Scientist: I want to understand the surface this nanobody covers on its target, the DUF5655 domain-containing protein from unclassified Methanosarcinales. These are the two chains, each numbered sequentially from its first residue, so the nanobody numbers don't follow an antibody scheme.

Target: MKESSIVDSIISMDSDALGDFYRLKIQACLINGWKLHVWEHATPKFQRYAYHVSKGTQLVIRWDNAPHHRQVNTFPHHKHVKEDILASKEMSIEDILEELEKMIQGGSS

Starting nanobody: EVQLVESGGGVVQPGGSLRLSCVASRIDVSSSLMAWYRQTPGNQRDWLATIFRSGLKLYADSVKGRFTVSRDNAKNTVYLQMNSLRPEDTALYYCRDIMGSYWGQGTLVTVSS

Backbone model:
Amino acid sequence: MKESSIVDSIISMDSDALGDFYRLKIQACLINGWKLHVWEHATPKFQRYAYHVSKGTQLVIRWDNAPHHRQVNTFPHHKHVKEDILASKEMSIEDILEELEKMIQGGSS
Amino acid sequence: EVQLVESGGGVVQPGGSLRLSCVASRIDVSSSLMAWYRQTPGNQRDWLATIFRSGLKLYADSVKGRFTVSRDNAKNTVYLQMNSLRPEDTALYYCRDIMGSYWGQGTLVTVSS
Repeated sequence: MKESSIVDSIISMDSDALGDFYRLKIQACLINGWKLHVWEHATPKFQRYAYHVSKGTQLVIRWDNAPHHRQVNTFPHHKHVKEDILASKEMSIEDILEELEKMIQGGSS
Repeated sequence: EVQLVESGGGVVQPGGSLRLSCVASRIDVSSSLMAWYRQTPGNQRDWLATIFRSGLKLYADSVKGRFTVSRDNAKNTVYLQMNSLRPEDTALYYCRDIMGSYWGQGTLVTVSS
């Protein structure tokens, strides 16, 4: 895995850990002006993530594993595209950056 | 119990290079989220670079293109290669295990003519 070609800048990187608890928050600007928010929380019993991409105030795509959408085959992992909730494998920050690279470099500027 | 020991700091002239090392014990750097920070007197510690479990690397704008983070899993060591050093890079440099919030003691880098 090499450096990301689509991350323009890192606005903030914040983390906490206490005992078995861990939290990570990243805010980044992408080269096409989109904003990426990374949110990860972990305990010994579970791991929760949300990766939120916006254009201004509008959602472009979000990947998360909140257990509210049992209808998807990949439960609890899913993604939000506009009003739709779709199947998604479990994602890491590396995975979502690869997907965003395809979306940004595969689209017109 | 977790220990991070930074080394490789020193005095260099502007334009010079240094390689910092961070040797970890009681954690595996390969399964941890490892980062470098620096601190000048009277200021908060500034994040510089992170290397993820997969090898993905992220950098602060102030060092992007000049600094490179890397690791050697066999030696349980994280490195910061610093090139094109400037007087404003003078600081105490820290290695951090972000997931466990463990810090090293720091290694001093002074860039002056």

Colleague: The covered surface is mostly greasy, with polar edges. On the target, strand residues Ile10, Met13, Ala17 and Tyr22 form one patch, and helix residues Ile93, Glu94 and Leu97 form another, with the N-terminal loop nearby. On the binder, Trp47 packs on Ile10 and Met13, Phe52 on Ile93, and Leu56 on Glu94 and Leu97. Arg96 hydrogen-bonds to Ser15, and Ser54 to Glu94. All of this is computed: the structures are models, and each outcome is a forecast of how binding shifts, not a laboratory measurement. The starting design is the first reference.

Scientist: Explain what the triple mutant L33F, I98P, S101L does to binding. Leu33 is in CDR1, the other two in CDR3.

Colleague: It is predicted to impair binding severely, so the reference stays. In the reference, Leu33 only grazes the target's Tyr22 and Leu24, Ile98 makes light contacts around Met13 and Ser15, and Ser101 packs against Ala17. The mutant gives no reliable binding pose. Two of the new side chains are bulkier, which may crowd the interface, but the predictions can't say which mutation does the harm.

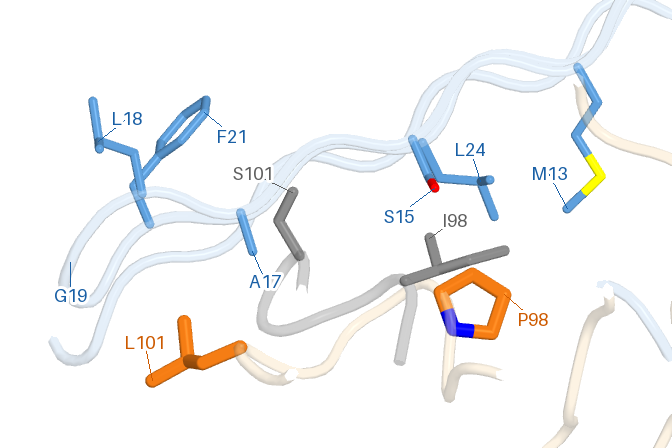
I98P and S101L in close-up, with the old side chains in gray, the new ones in orange and target residues including Met13, Ser15 and Ala17 in blue. Dashes in these pictures mark polar contacts in a single prediction; the description keeps to bonds found in a majority of the models.

Scientist: Can I order L56G without worrying about losing binding? That is a single mutation in CDR2.

Colleague: No, binding is predicted to drop sharply, and the reference is kept. Leu56 packs on the target's Glu94 and Leu97. Glycine has no side chain to replace that contact, and the model no longer settles on a trustworthy pose. The likely reason is the loss of greasy surface against the helix.

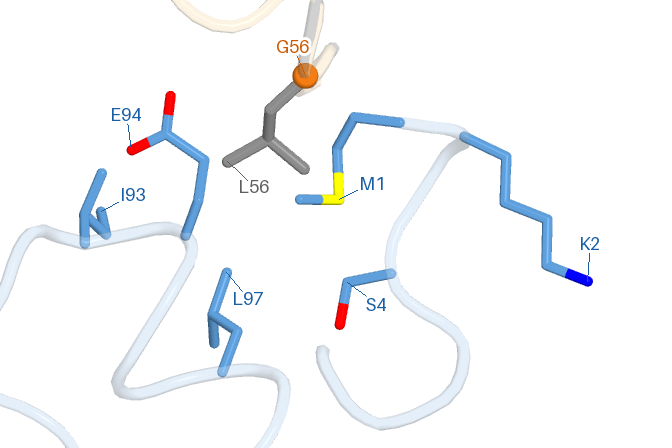
L56G laid onto the earlier design's pose, with target residues including Ile93, Glu94 and Leu97.

Scientist: Does the G100F mutant gain or lose affinity for the target? Gly100 is in CDR3, near Ala17.

Colleague: Neither; predicted affinity is about unchanged, and G100F isn't carried forward. Gly100 makes only slight contact with the target's Ala17, and so does Phe100. The neighbouring Ser101 loses its packing on Ala17. The large aromatic ring seems to find little to press against here.

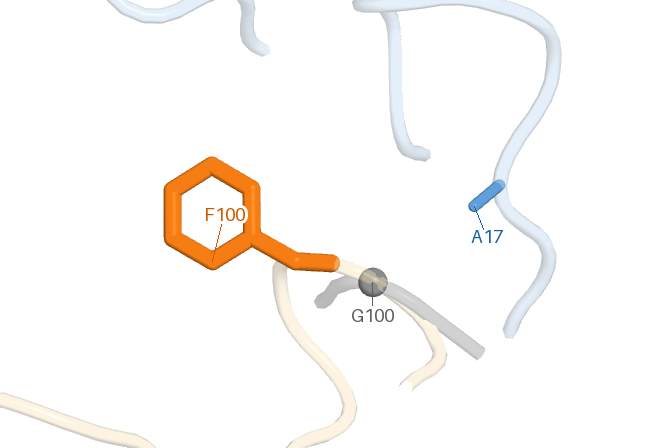
G100F beside the target's Ala17.

Scientist: Can the combination G55M, R96I, S101E be regarded as beneficial for engagement? It touches CDR2 once and CDR3 twice.

Colleague: No, it is predicted to be strongly detrimental, and the reference stands. Gly55 has no steady target contact at this stage, but Arg96 hydrogen-bonds to the target's Ser15 and Ser101 packs on Ala17. With all three changed, no dependable pose remains. Isoleucine's side chain can't form a hydrogen bond, which probably hurts at 96, though the three effects can't be separated.

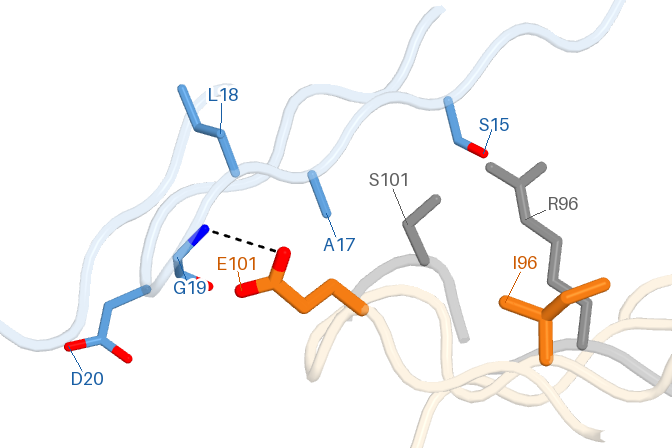
R96I and S101E, with target residues including Ser15 and Ala17.

Scientist: Is the K57T mutant predicted to bind more strongly? Lys57 sits in CDR2, close to the target's N-terminus.

Colleague: Yes, it is predicted to bind more strongly, and it becomes the new reference. Lys57 does little more than brush the target's Glu3. Thr57 hydrogen-bonds through its side chain to the backbone of Lys2, and the two backbones also bond to each other. A short, polar side chain appears to suit this spot better than a long, charged one.

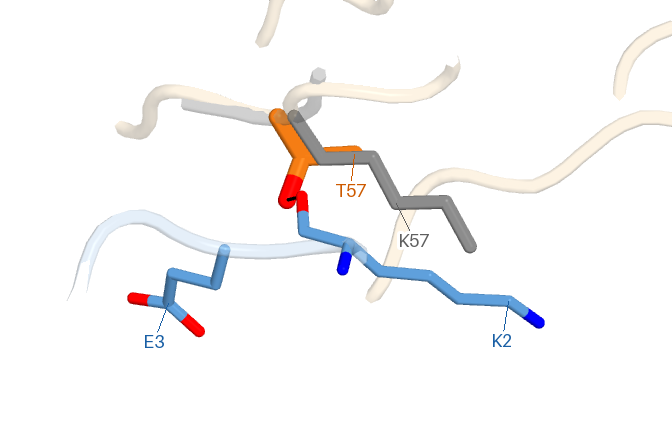
K57T with the target's Lys2 and Glu3.

Scientist: Starting from that Thr57 reference, explain what T57Y, I98L, S101V does to binding.

Colleague: It is predicted to impair binding, so Thr57 stays. Tyr57 packs on the target's Met1, Lys2 and Glu3 and keeps the backbone-to-backbone bond, but the side-chain hydrogen bond to Lys2 is gone. Leu98 packs on Ser15, and Val101 still packs on Ala17. Elsewhere, Thr50 loses its packing on Met13. The lost hydrogen bonding may outweigh the extra contact at 57, but with three mutations together that is only a possibility.

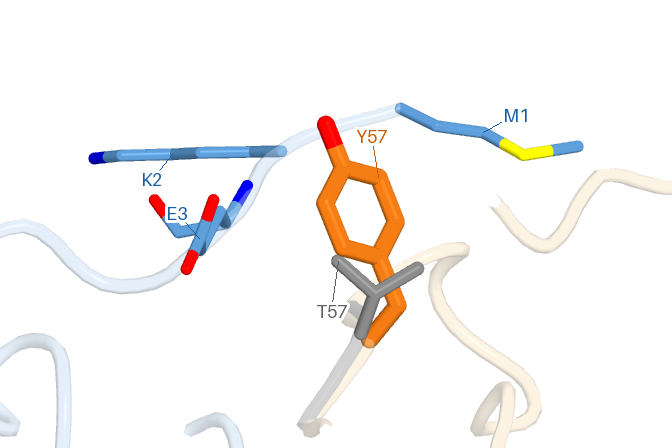
T57Y with the target's Met1, Lys2 and Glu3.

Scientist: Can I order L58I without worrying about losing binding? Leu58 is in CDR2 and packs on the target's Ile10.

Colleague: Yes, binding is expected to hold steady, though with no gain the reference doesn't change. Ile58 packs on Ile10 just as Leu58 does, and the two side chains are alike in size and greasiness. Around it, Leu56 trades Leu97 for Glu3, and Thr50 loses Met13, with no net effect predicted.

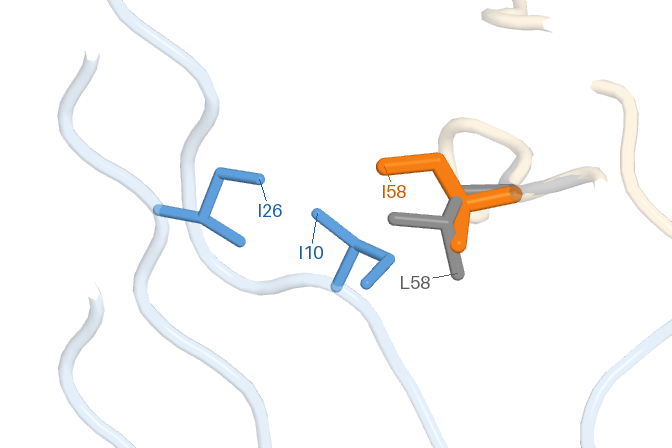
L58I with the target's Ile10 and Ile26.

Scientist: Back to Leu56. Does the L56S mutant gain or lose affinity?

Colleague: It loses affinity, and by a large predicted margin, so Leu56 is retained. Leucine's packing on the target's Glu94 and Leu97 is at stake again, and again the model finds no pose it can trust. Serine is small and polar, probably a poor match for the greasy part of this helix.

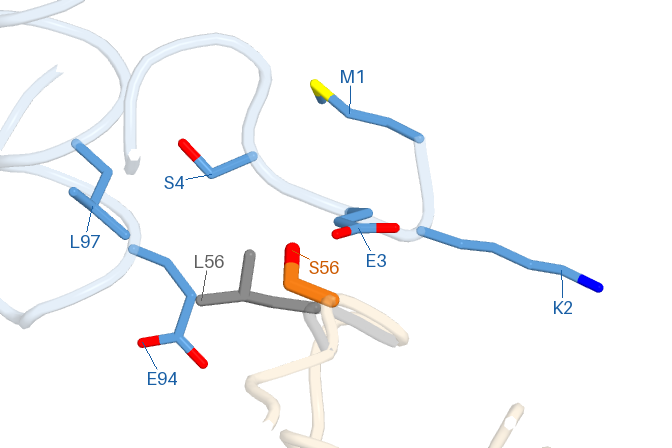
L56S laid onto the earlier design's pose, with target residues including Glu94 and Leu97.

Scientist: Can S54G be regarded as beneficial for engagement? Ser54, also in CDR2, hydrogen-bonds to the target's Glu94 and packs on it.

Colleague: Yes, it is predicted to be beneficial, and Gly54 joins Thr57 in the reference. The serine contacts go, but Gly54 hydrogen-bonds to Glu94 through its own backbone, so that link survives in another form. Arg71 in the framework also comes to pack on Met1. These contacts don't fully explain the gain.

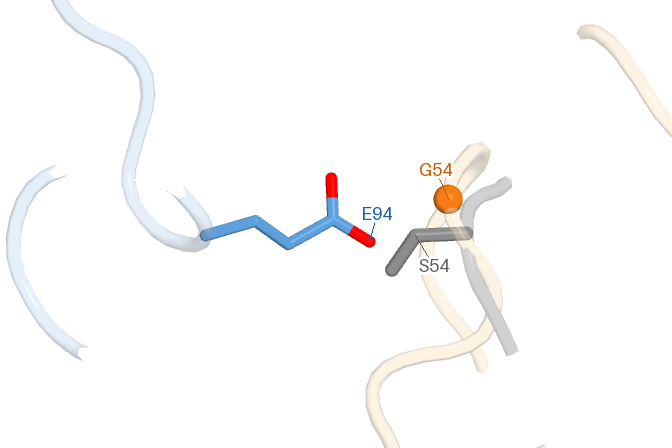
S54G beside the target's Glu94.

Scientist: Is the L33P mutant predicted to bind more strongly? This is the CDR1 position again, now on its own.

Colleague: No, it appears comparable, so Leu33 remains. Leu33 makes only marginal contact with the target's Tyr22 and Leu24, and Pro33 makes no steady contact at all. Arg96 picks up a hydrogen bond to the backbone of Ser15. Leucine was probably contributing little here, so there was little to lose.

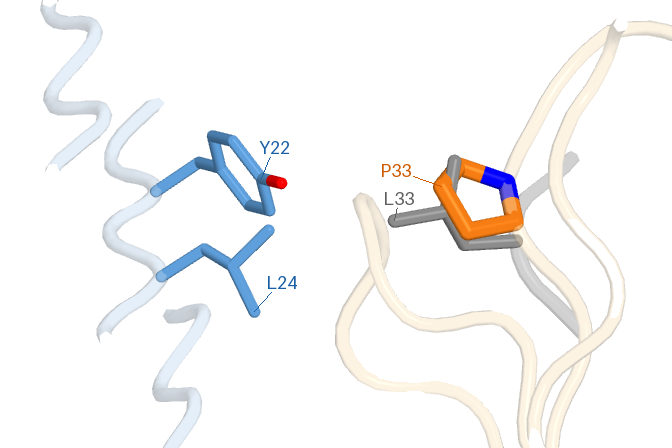
L33P with the target's Tyr22 and Leu24.

Scientist: Explain what L56T, T57P, R96S does to binding.

Colleague: It is predicted to impair binding badly, and none of the three is kept. In the current reference, Leu56 packs on the target's Ile93, Glu94 and Leu97; Thr56 reaches only Glu94. Pro57 packs on Glu3 but loses both hydrogen bonds to Lys2, and Gly55 loses its backbone bond there too. Ser96 has no steady contact where Arg96 bonded to Ser15. Greasy and polar contacts vanish together, so the blame can't be divided.

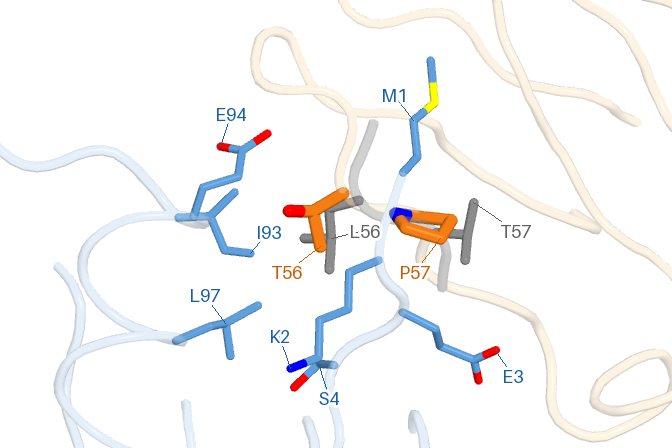
L56T and T57P, with target residues including Lys2, Glu3, Ile93, Glu94 and Leu97.

Scientist: Can I order S101N without worrying about losing binding?

Colleague: Yes, binding is predicted to hold steady, but there is no improvement to carry forward. Ser101 packs on the target's Ala17, and so does Asn101. Both are polar and uncharged, and the somewhat larger side chain seems to be tolerated.

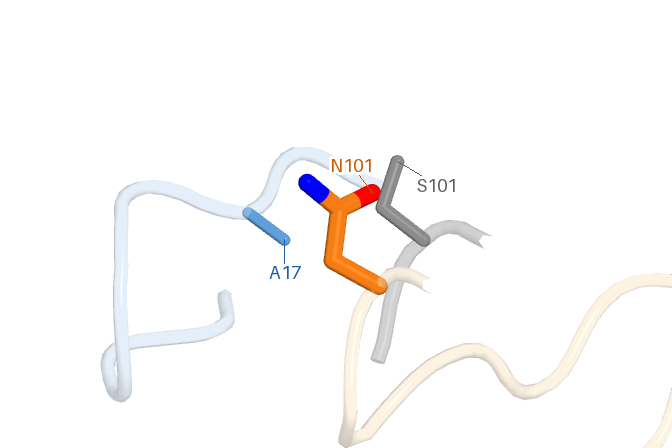
S101N beside the target's Ala17.

Scientist: Does the F52K, G55R, S101N mutant gain or lose affinity? The first two are in CDR2.

Colleague: It loses affinity, heavily according to the prediction, and the reference holds. Phe52 packs on the target's Ile93, and Gly55 shares a backbone-to-backbone hydrogen bond with Lys2. No reliable pose survives the change. S101N alone was neutral, so suspicion falls on F52K, G55R or both. A charged lysine is probably a poor substitute for an aromatic ring against Ile93.

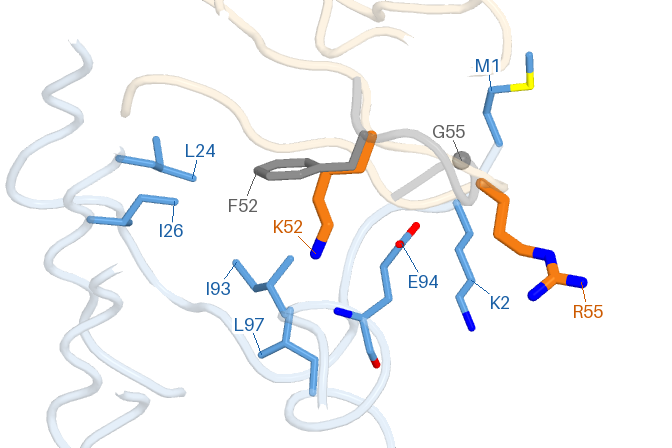
F52K and G55R laid onto the earlier design's pose, with target residues including Lys2, Ile93 and Glu94.

Scientist: Can L56Q, Y59M, I98V be regarded as beneficial for engagement?

Colleague: No, it is predicted to be detrimental, so all three are dropped. Gln56 still packs on the target's Glu94 but loses Ile93 and Leu97. Tyr59 packs on Glu3, whereas Met59 only skims Glu3 and Ile10. Val98 touches the target as lightly as Ile98 did. Phe52 and Arg53 gain contacts with Glu94, while Gly54 loses its hydrogen bond there. Swapping a greasy side chain for a polar one at 56 may be part of the cause, but it isn't isolated.

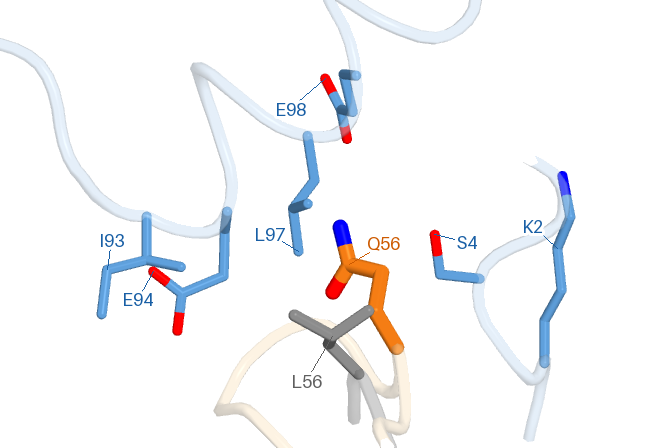
L56Q with target residues including Ile93, Glu94 and Leu97.

Scientist: Is the G54L mutant predicted to bind more strongly than the Gly54 reference?

Colleague: No, it appears comparable, and Gly54 stays. Leu54 keeps the backbone hydrogen bond to the target's Glu94 and adds packing on it, as does Phe52. Against that, Leu56 loses Ile93. The gains and the loss may roughly cancel.

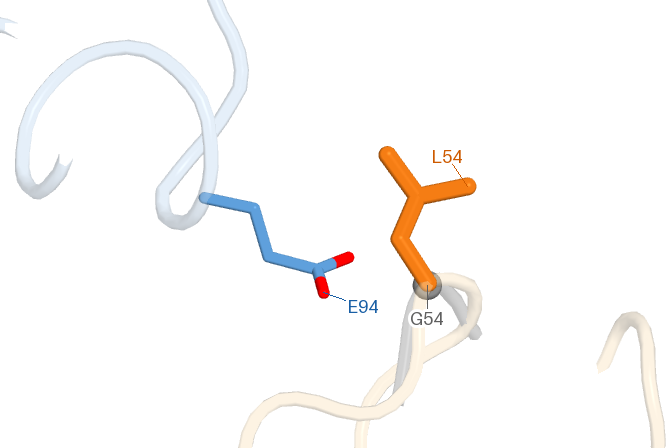
G54L beside the target's Glu94.

Scientist: Explain what L33I, I98L, S101G does to binding.

Colleague: It is predicted to enhance binding, and all three mutations enter the reference. Ile33 packs on the target's Tyr22, where Leu33 only grazed it. Leu98 packs on Ser15, while Gly101 keeps just a light touch on Ala17. Arg71 loses Met1. Firmer contact from the greasy residues at 33 and 98 may help, but the credit belongs to the set. I98L also appeared in the weaker mutant with T57Y and S101V.

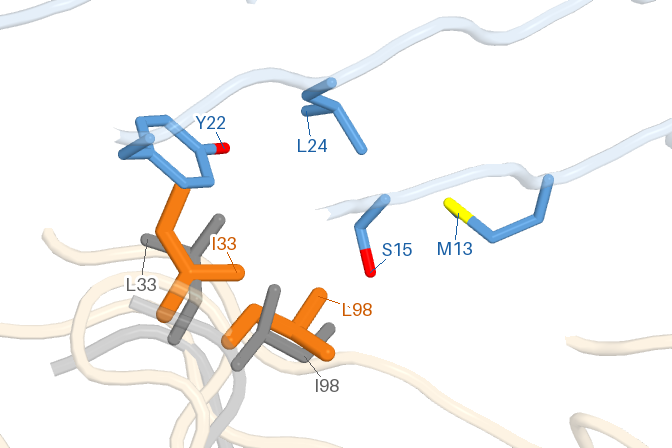
L33I and I98L, with the target's Met13, Ser15, Tyr22 and Leu24.

Scientist: Where does that leave the design?

Colleague: This reference is the overall best, predicted to bind far more strongly than the starting nanobody. It carries L33I, S54G, K57T, I98L and S101G.

Final nanobody: EVQLVESGGGVVQPGGSLRLSCVASRIDVSSSIMAWYRQTPGNQRDWLATIFRGGLTLYADSVKGRFTVSRDNAKNTVYLQMNSLRPEDTALYYCRDLMGGYWGQGTLVTVSS

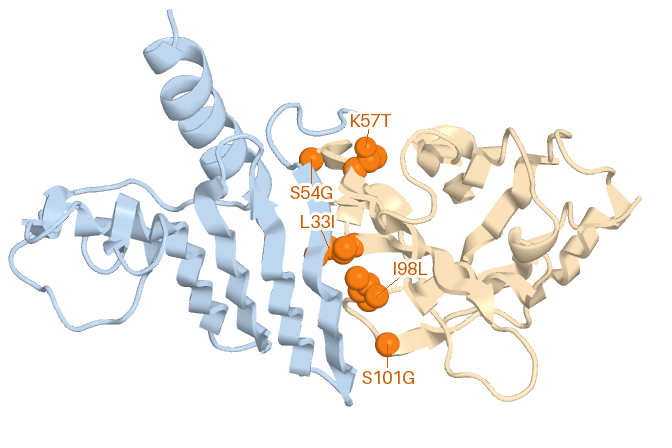
The whole final complex, with the target in pale blue, the binder in pale orange and the side chains that differ from the start as orange spheres.

Scientist: So what does this target want from a binder?

Colleague: The predictions favor a greasy side chain at 56 above all. Leu56 packs on the target's Ile93, Glu94 and Leu97; glycine and serine each failed there alone, and threonine and glutamine appeared only in mutants that lost ground. Phe52 against Ile93 also looks worth keeping, though lysine there was tested only in company.

At 57, favor a small side chain that can hydrogen-bond to the backbone of Lys2: threonine beat lysine, while tyrosine and proline appeared only in weaker combinations. At 54, glycine beat serine and leucine matched glycine, so the backbone link to Glu94 may matter more than the side chain. Keep Arg96 for Ser15, with the caution that its replacements were never tested alone.

Some positions are more forgiving. Position 58 accepts leucine or isoleucine against Ile10, 100 tolerates phenylalanine, and 101 tolerates asparagine. Position 33 tolerates proline, and isoleucine there belongs to the best set. At 98, leucine is in that set too, but its own effect is unresolved.

What to avoid is trimming the greasy contact with the helix, or giving up the polar links to Lys2 and Ser15 for bulk alone.